# Fitting a minibinder to a bacterial tRNA-specific adenosine deaminase

On the surface of this bacterial tRNA-specific adenosine deaminase, hydrophobic side chains lie among charged and polar ones. A binder faces a chemical trade-off: covering nonpolar surface pays, but stripping water from polar groups has a cost. All structures and effects here come from comparing computer predictions, not from measurement.

Target: MTFSVFDKKMMNLAIHEALISVSKNEVPIGSVLTKNNKVLSKGHNLSIEQNDPTAHAEIITIRNACDKINNYRLTGSTLYTTLEPCLMCFGAIINSRVERLVVGALDEENGAPISNREFLNKLDLNHKVEIEVGLYRERCSGILKKFFQEKRSNKKLCPDRGMI

Starting binder, 65 residues: DILIDLLIKIIKYNLEIIEIEVMDDDDVVFRLEGPDGNEFVVNFGESFEELLKNKDSFERLIKKQ

Co-folded model of the target and the binder:
Amino acid sequence: MTFSVFDKKMMNLAIHEALISVSKNEVPIGSVLTKNNKVLSKGHNLSIEQNDPTAHAEIITIRNACDKINNYRLTGSTLYTTLEPCLMCFGAIINSRVERLVVGALDEENGAPISNREFLNKLDLNHKVEIEVGLYRERCSGILKKFFQEKRSNKKLCPDRGMI
Amino acid sequence: DILIDLLIKIIKYNLEIIEIEVMDDDDVVFRLEGPDGNEFVVNFGESFEELLKNKDSFERLIKKQ
């Protein structure tokens, strides 16, 4: 398993998107979708800002990419995301026919395709996604850990994707 | 990690990221806005690392005066 220079640049872009979420008091998760070695879309968590529990980084990114190419299928694409997708977002990844998923950090509690794969074993999924994990894992997980540490110190009790 | 240090500053000082520009040589420029409405620009590189090391300098930067 090797990550290219392009993969590394794309995950850094996803990390920058995650920082935008921090500035909006959102869970710091970012995503970038590419095809043919070009960025189609970027996105970050916007659930609080949009009053939309489905406005996760992956969903925003997929929607914007589909809108850009006027197609709900993203064949041949790669999605870079800083945190392992939850069940909802993985469903969107499958439905949009994303070919490759590159994950920074695992989400043992809510991650679907790797951490909690047993919940998927009873499903006959109609699309296979190549999944790679660990690109900038320490940085991606560190951003999340530090965000929740700082929010706990401020005693903030907000519902979100990874509520403290 | 310089990005984690930035995250802490964003939370502590209620900063907003207005724009992120990635330069050709992988330098990253952040345009930030403080809670009193002043905007300032930081470049992820030697100057930004030095700014993060000096708490008083950073606090002066995010204030209007």

Each variant is made from the best design so far, called the template, and compared with it. The first template is the starting binder, which the prediction cannot place reliably on the target. Mutations always refer to the binder.

## Variant 1

Problem: What happens with D1S at the N-terminus and I11Y in the first helix?

Solution: The modelled interface deteriorates, and the template stays. Neither design has a dependable placement, so contacts cannot explain the effect of the lost charge and added aromatic ring.

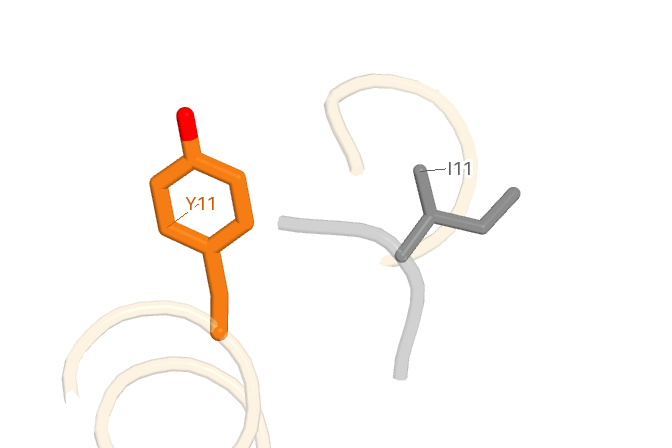
I11Y, with the old binder overlaid on the new pose and no target residue near enough to draw; close-ups show old side chains in gray, new ones in orange and target residues in blue. The close-ups each come from a single predicted structure, whose polar contacts are dashed; the text goes by what most predictions agree on, which may be fewer bonds.

## Variant 2

Problem: How does the binder respond to D1E together with I10W in the first helix?

Solution: Predicted binding is weaker, so both are dropped. One mutation lengthens an acid and the other adds a bulky indole, but the binder's position remains too uncertain to blame either.

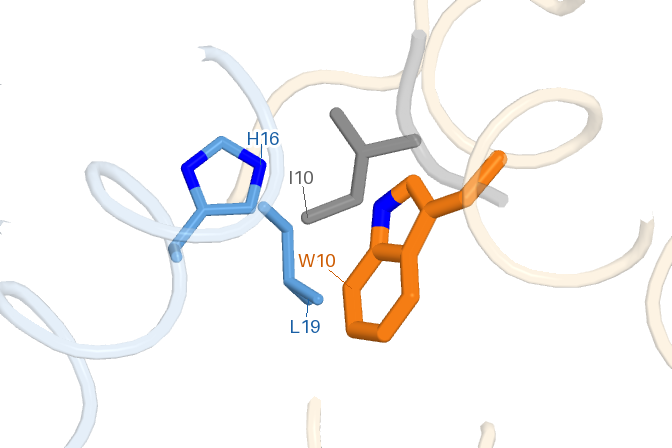
I10W near target H16 and L19, with the old binder overlaid on the new pose.

## Variant 3

Problem: What follows from combining D1S, L7A in the first helix and I17V in the first strand?

Solution: Predicted binding is about the same, and the template is retained. Shortening these three side chains leaves the binder without a settled location.

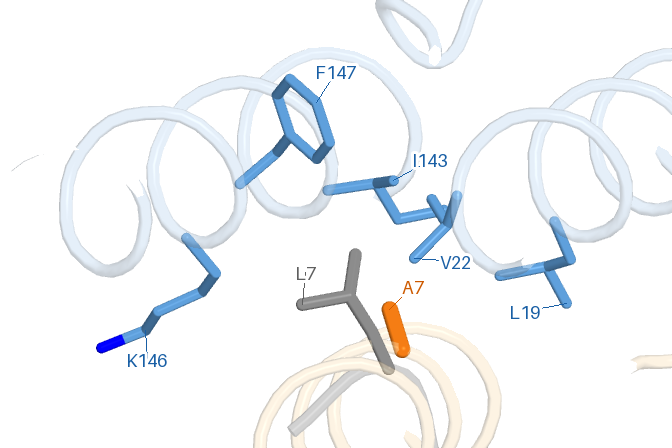
L7A with target L19, V22, I143, K146 and F147.

## Variant 4

Problem: What does the loop mutation G45Y do?

Solution: It is computed to be roughly neutral and is not kept. Tyrosine offers much more surface than glycine, yet no reliable docking emerges.

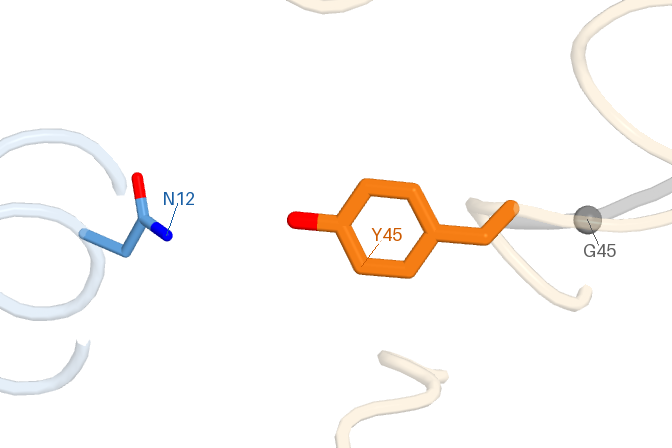
G45Y with target N12.

## Variant 5

Problem: What is the effect of L7I in the first helix with V28P in the second strand?

Solution: The modelled interface hardly changes, so the template stands. Isoleucine shifts a branch point and proline removes a backbone hydrogen-bond donor, but the placement stays uncertain.

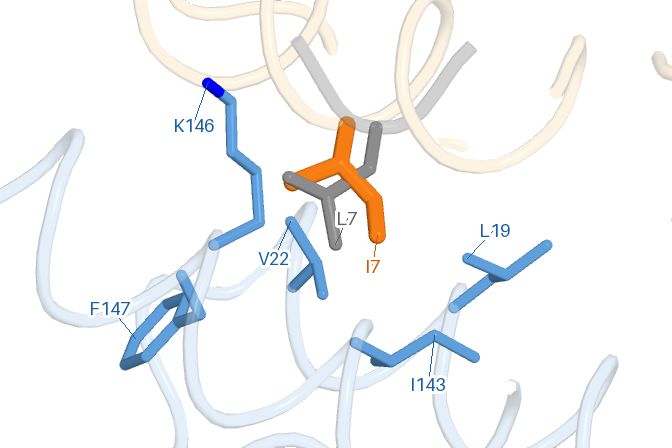
L7I with target L19, V22, I143, K146 and F147.

## Variant 6

Problem: How does D1S fare alone?

Solution: It gives a poorer predicted binder and is set aside. No trustworthy contacts explain why, but the result shows that the decline in variant 1 need not come from I11Y.

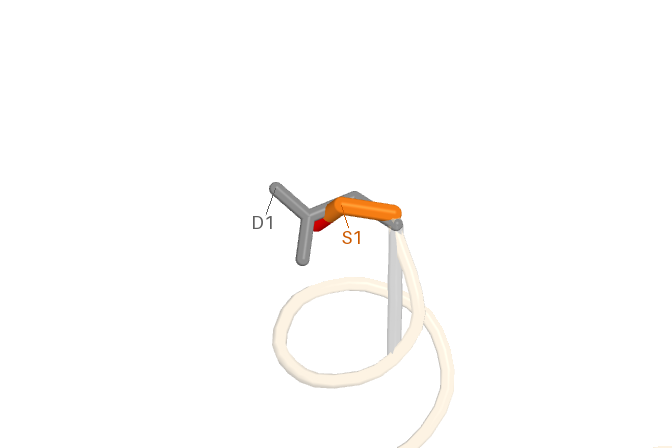
D1S, with the old binder overlaid on the new pose and no target residue within drawing range.

## Variant 7

Problem: What comes of I20V in the first strand plus the loop mutations D24S and D36N?

Solution: Predicted binding is essentially level, and none is adopted. Removing two negative charges and trimming a hydrophobic side chain still yields no well-defined complex.

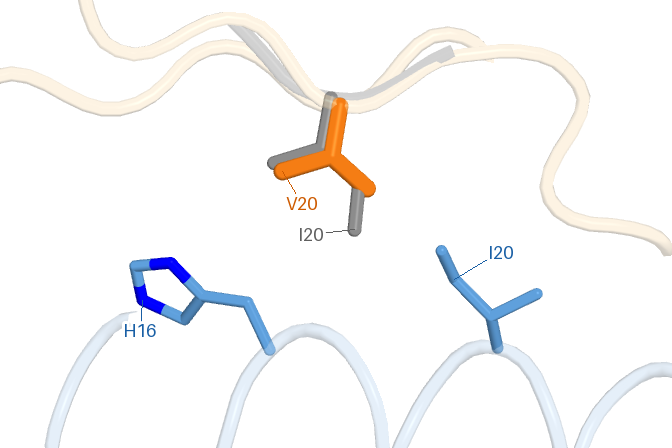
Binder I20V with target H16 and I20.

## Variant 8

Problem: What happens when L3E in the first helix accompanies E16R in the first strand?

Solution: The modelled interface improves greatly, and this variant becomes the template. The binder now has a defined position. Its E3 lies against target I15, L19 and I143 and forms a salt bridge with target R139, while its R16 only grazes target S23.

Glutamate plausibly suits this spot because its methylene groups can meet the hydrophobic residues while its carboxylate pairs with arginine, which leucine cannot do. The contacts point toward L3E, but the simultaneous charge reversal at position 16 may also matter.

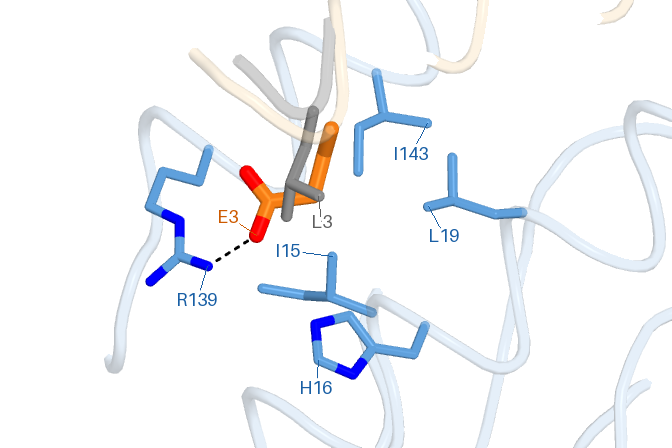
L3E with target I15, H16, L19, R139 and I143.

## Variant 9

Problem: How do R16H in the first strand and D26E in the second affect the design?

Solution: Predicted binding is much weaker, and both are rejected. In the template, R16 brushes target S23, and D26 rests against target K9 in a salt bridge. The variant loses its reliable placement. Histidine gives up most of the positive charge, and the longer glutamate may fit the lysine less well; either could be responsible.

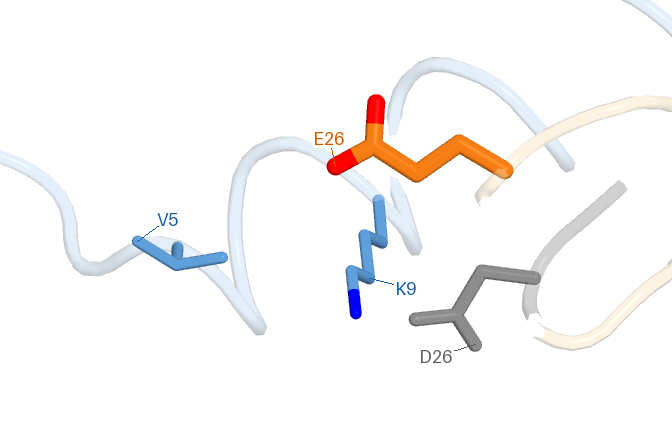
D26E with target V5 and K9, the variant overlaid on the template's pose.

## Variant 10

Problem: What does D1S do when paired with D5E in the first helix?

Solution: The pair is computed to be favorable and enters the template. Neither position touches the target consistently, before or after, and binder D26 loses its packing against target K9, so contacts do not explain the gain. Glutamate generally favors helices more than aspartate does, which may help. The contrast with variant 6 could reflect either D5E or the changed template.

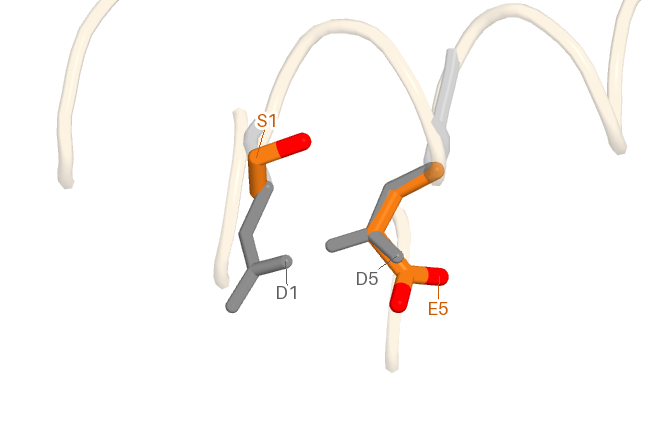
D1S and D5E, with no target residue close enough to show.

## Variant 11

Problem: What results from I4H in the first helix and I20M in the first strand?

Solution: The modelled interface deteriorates sharply, so the template is unchanged. Binder I4 packs against target I143 and K146; H4 also reaches R139 and G142 and hydrogen-bonds to the backbone of R139 and I143. Binder M20 keeps the isoleucine's contacts with target H16 and I20 and adds E17. Elsewhere, binder I11 gains target F147 and binder I17 gains S23, while binder I8 loses K146.

A wider set of contacts is therefore no guarantee. Burying a polar imidazole or ordering a flexible methionine may cost more than it returns.

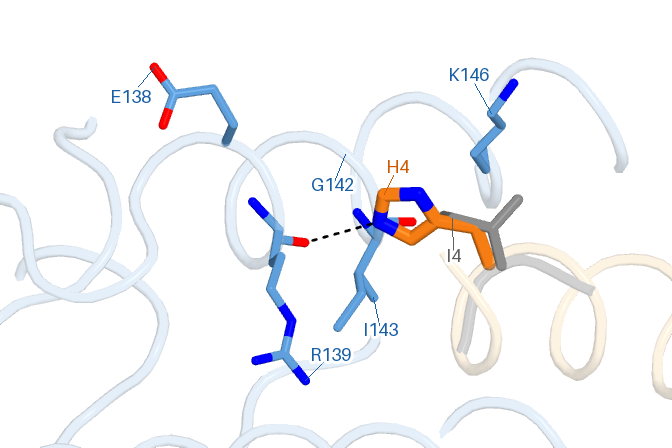
I4H with target E138, R139, G142, I143 and K146.

## Variant 12

Problem: What is the consequence of L6D in the first helix?

Solution: This mutation is predicted to weaken binding severely and is discarded. Binder L6 makes only glancing contact with target L19, yet with aspartate the complex is no longer well defined. That small contact hardly accounts for the loss. Leucine may support the binder's own fold, whereas aspartate favors helices poorly and brings charge near a hydrophobic surface.

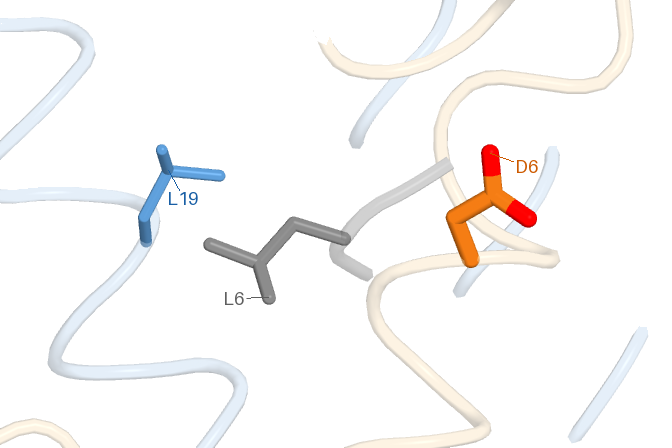
L6D with target L19.

## Variant 13

Problem: How do the neighboring helix mutations I10Y and I11Y perform?

Solution: The variant is a far poorer predicted binder, and the isoleucines stay. Binder I10 sits against target V22 and S23, and binder I11 against target V22 and E150. With two tyrosines, the placement becomes unreliable. The rings may be too bulky around the target's valine, though one alone could be the cause.

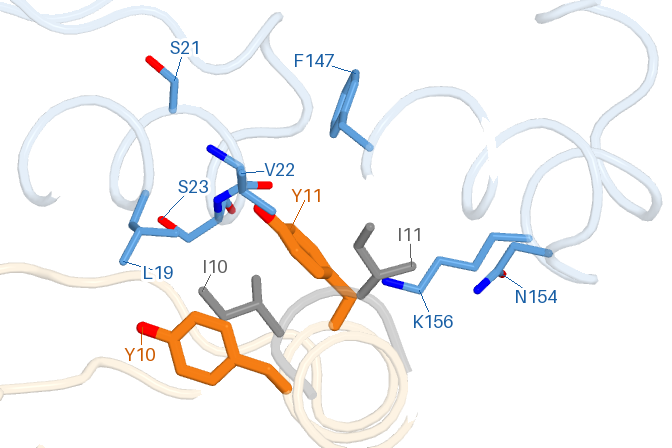
I10Y and I11Y with target L19, S21, V22, S23, F147, N154 and K156, the variant overlaid on the template's pose.

## Variant 14

Problem: What does V22Y in the binder's first strand do?

Solution: Predicted binding is stronger, and Y22 joins the template. The valine packs against target L13; tyrosine preserves that contact and adds a hydrogen bond to target H16. The gain belongs to this single mutation, probably because the ring supplies nonpolar surface while the hydroxyl reaches a polar partner.

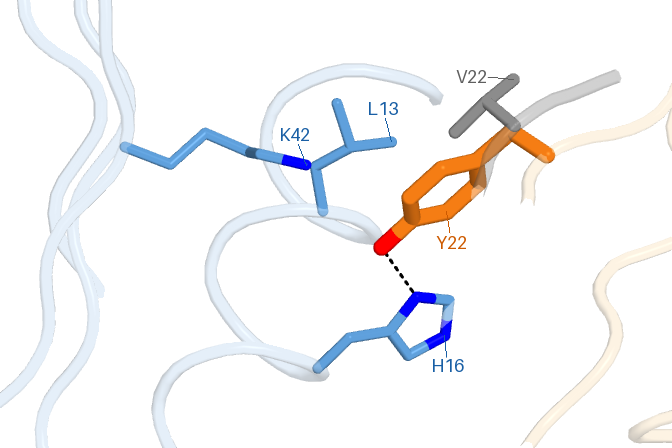
V22Y with target L13, H16 and K42.

## Variant 15

Problem: What is the combined effect of L7A and I8E in the first helix and D27E in the second strand?

Solution: The modelled interface improves, and all three are carried forward. Binder L7 packs against target V22, I143, K146 and F147, whereas A7 only skims target L19, V22 and I143. Binder I8 touches target K146 and E150; E8 gives up E150 but keeps K146 and forms a salt bridge with it. Position 27 has no lasting target contact in either form.

Other binder residues adjust: S1 gains packing with target R139, I17 with S23 and Y22 with H16, while I4 loses I143 and F44 loses H16. The new charge pair may drive the gain, or alanine may let the helix reseat, but no mutation is isolated.

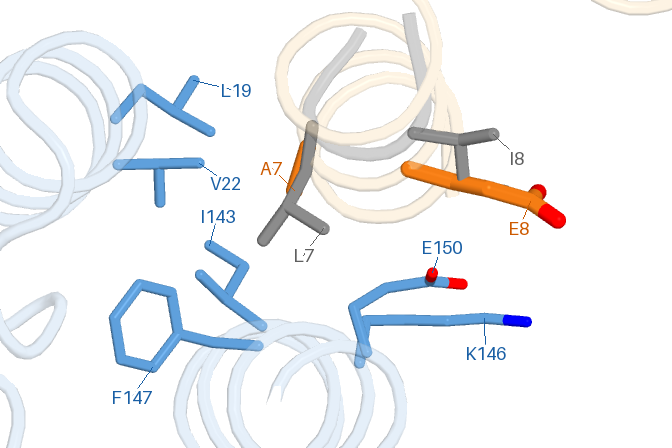
L7A and I8E with target L19, V22, I143, K146, F147 and E150.

## Variant 16

Problem: What follows from E3Q and L6P in the first helix with I17K in the first strand?

Solution: The set is computed to be highly unfavorable and is not kept. In the template, E3 pairs with target R139 beside I15, L19 and I143, and L6 grazes target L19. Binder I17 contacts target L19, I20 and S23, with a backbone hydrogen bond to S23.

The variant has no dependable placement. Glutamine cannot form the salt bridge, proline disrupts helices, and lysine brings charge to a largely hydrophobic patch. Any of these might suffice.

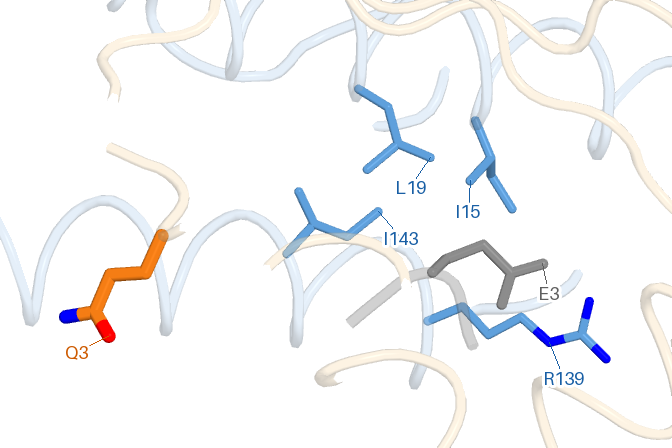
E3Q with target I15, L19, R139 and I143, the variant overlaid on the template's pose.

## Variant 17

Problem: How does the design respond to E3T and I11D in the first helix and L15N in the following loop?

Solution: Predicted binding is far weaker, leaving the template in place, and the docking again becomes uncertain. Threonine lacks the reach and charge with which E3 meets target R139. Aspartate replaces I11, which lies against target V22, F147 and E150, so it may face both desolvation and repulsion. Binder L15 has only a light contact with target S23 to lose. These effects cannot be separated.

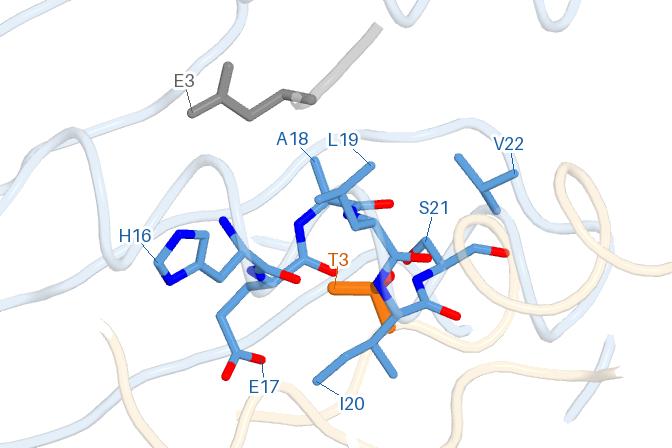
E3T with target H16, E17, A18, L19, I20, S21 and V22, the variant overlaid on the template's pose.

## Variant 18

Problem: What does R60K in the third helix change?

Solution: The modelled interface is practically unaltered, and R60 remains. The swap preserves positive charge, and neither side chain engages the target steadily.

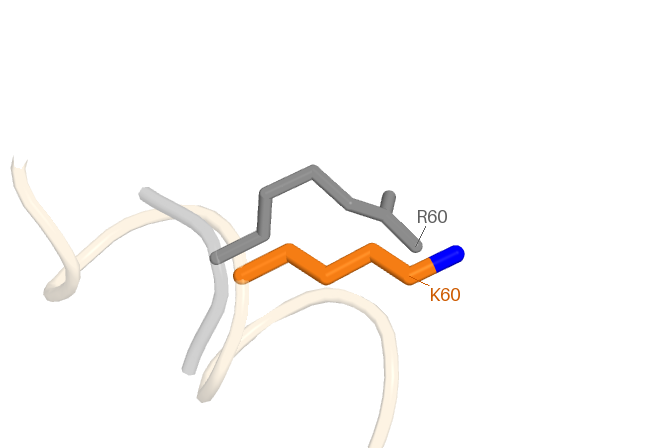
R60K, with no target residue near enough to draw.

## Variant 19

Problem: What happens with L51Y and K53D in the second helix?

Solution: The pair is predicted to weaken binding greatly and is rejected. Neither position has a consistent target contact in either design, so the cause is not evident at the interface. The larger ring or reversed charge may disturb the binder's own structure.

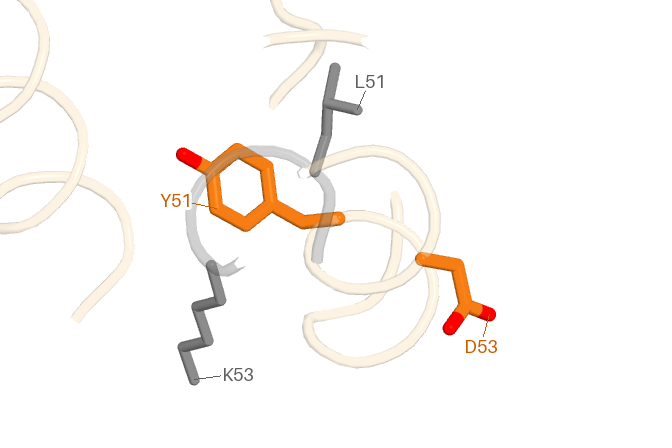
L51Y and K53D, with the old binder overlaid on the new pose and no target residue within drawing range.

## What this target wants

The best design is variant 15, carrying D1S, L3E, D5E, L7A, I8E, E16R, V22Y and D27E. It is a far better predicted binder than the start, with a confidently modelled interface.

Final binder: SIEIELAEKIIKYNLRIIEIEYMDDDEVVFRLEGPDGNEFVVNFGESFEELLKNKDSFERLIKKQ

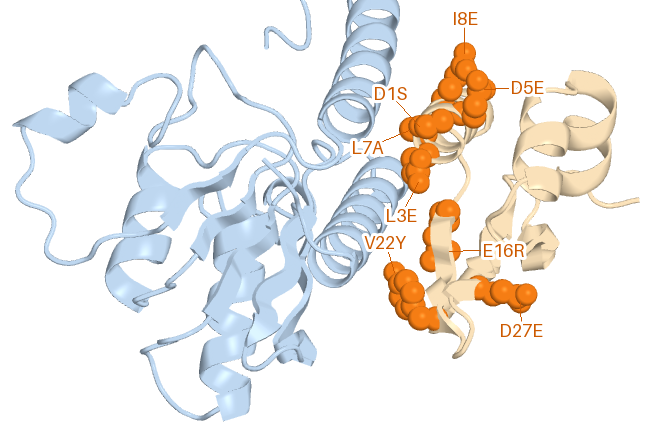
The final complex, with the target pale blue, the binder pale orange and side chains that differ from the start as orange spheres.

The predictions favor a hydrophobic center with acids facing the target's basic residues. Binder E3 pairs with target R139 while covering I15, L19 and I143; binder E8 pairs with target K146, and binder D26 with target K9.

Aliphatic side chains carry much of the packing. Binder I4 meets target R139, G142 and K146, and binder I10 and I11 share target V22. Binder I17 and I20 lie along the target helix bearing H16, L19, I20 and S23. Target H16 also receives binder V28, F30 and Y22, and that tyrosine, which combines packing with a hydrogen bond, is the one substitution shown to help by itself. Alanine is accommodated at binder position 7.

The predictions argue against aspartate at binder position 6. With less certainty, since the mutations come in groups, they disfavor removing the acid at 3, placing tyrosines at both 10 and 11, and introducing polar or charged side chains at 4, 11 or 17. Residues with little or no target contact, such as binder L6, R16, L51 and K53, also call for care.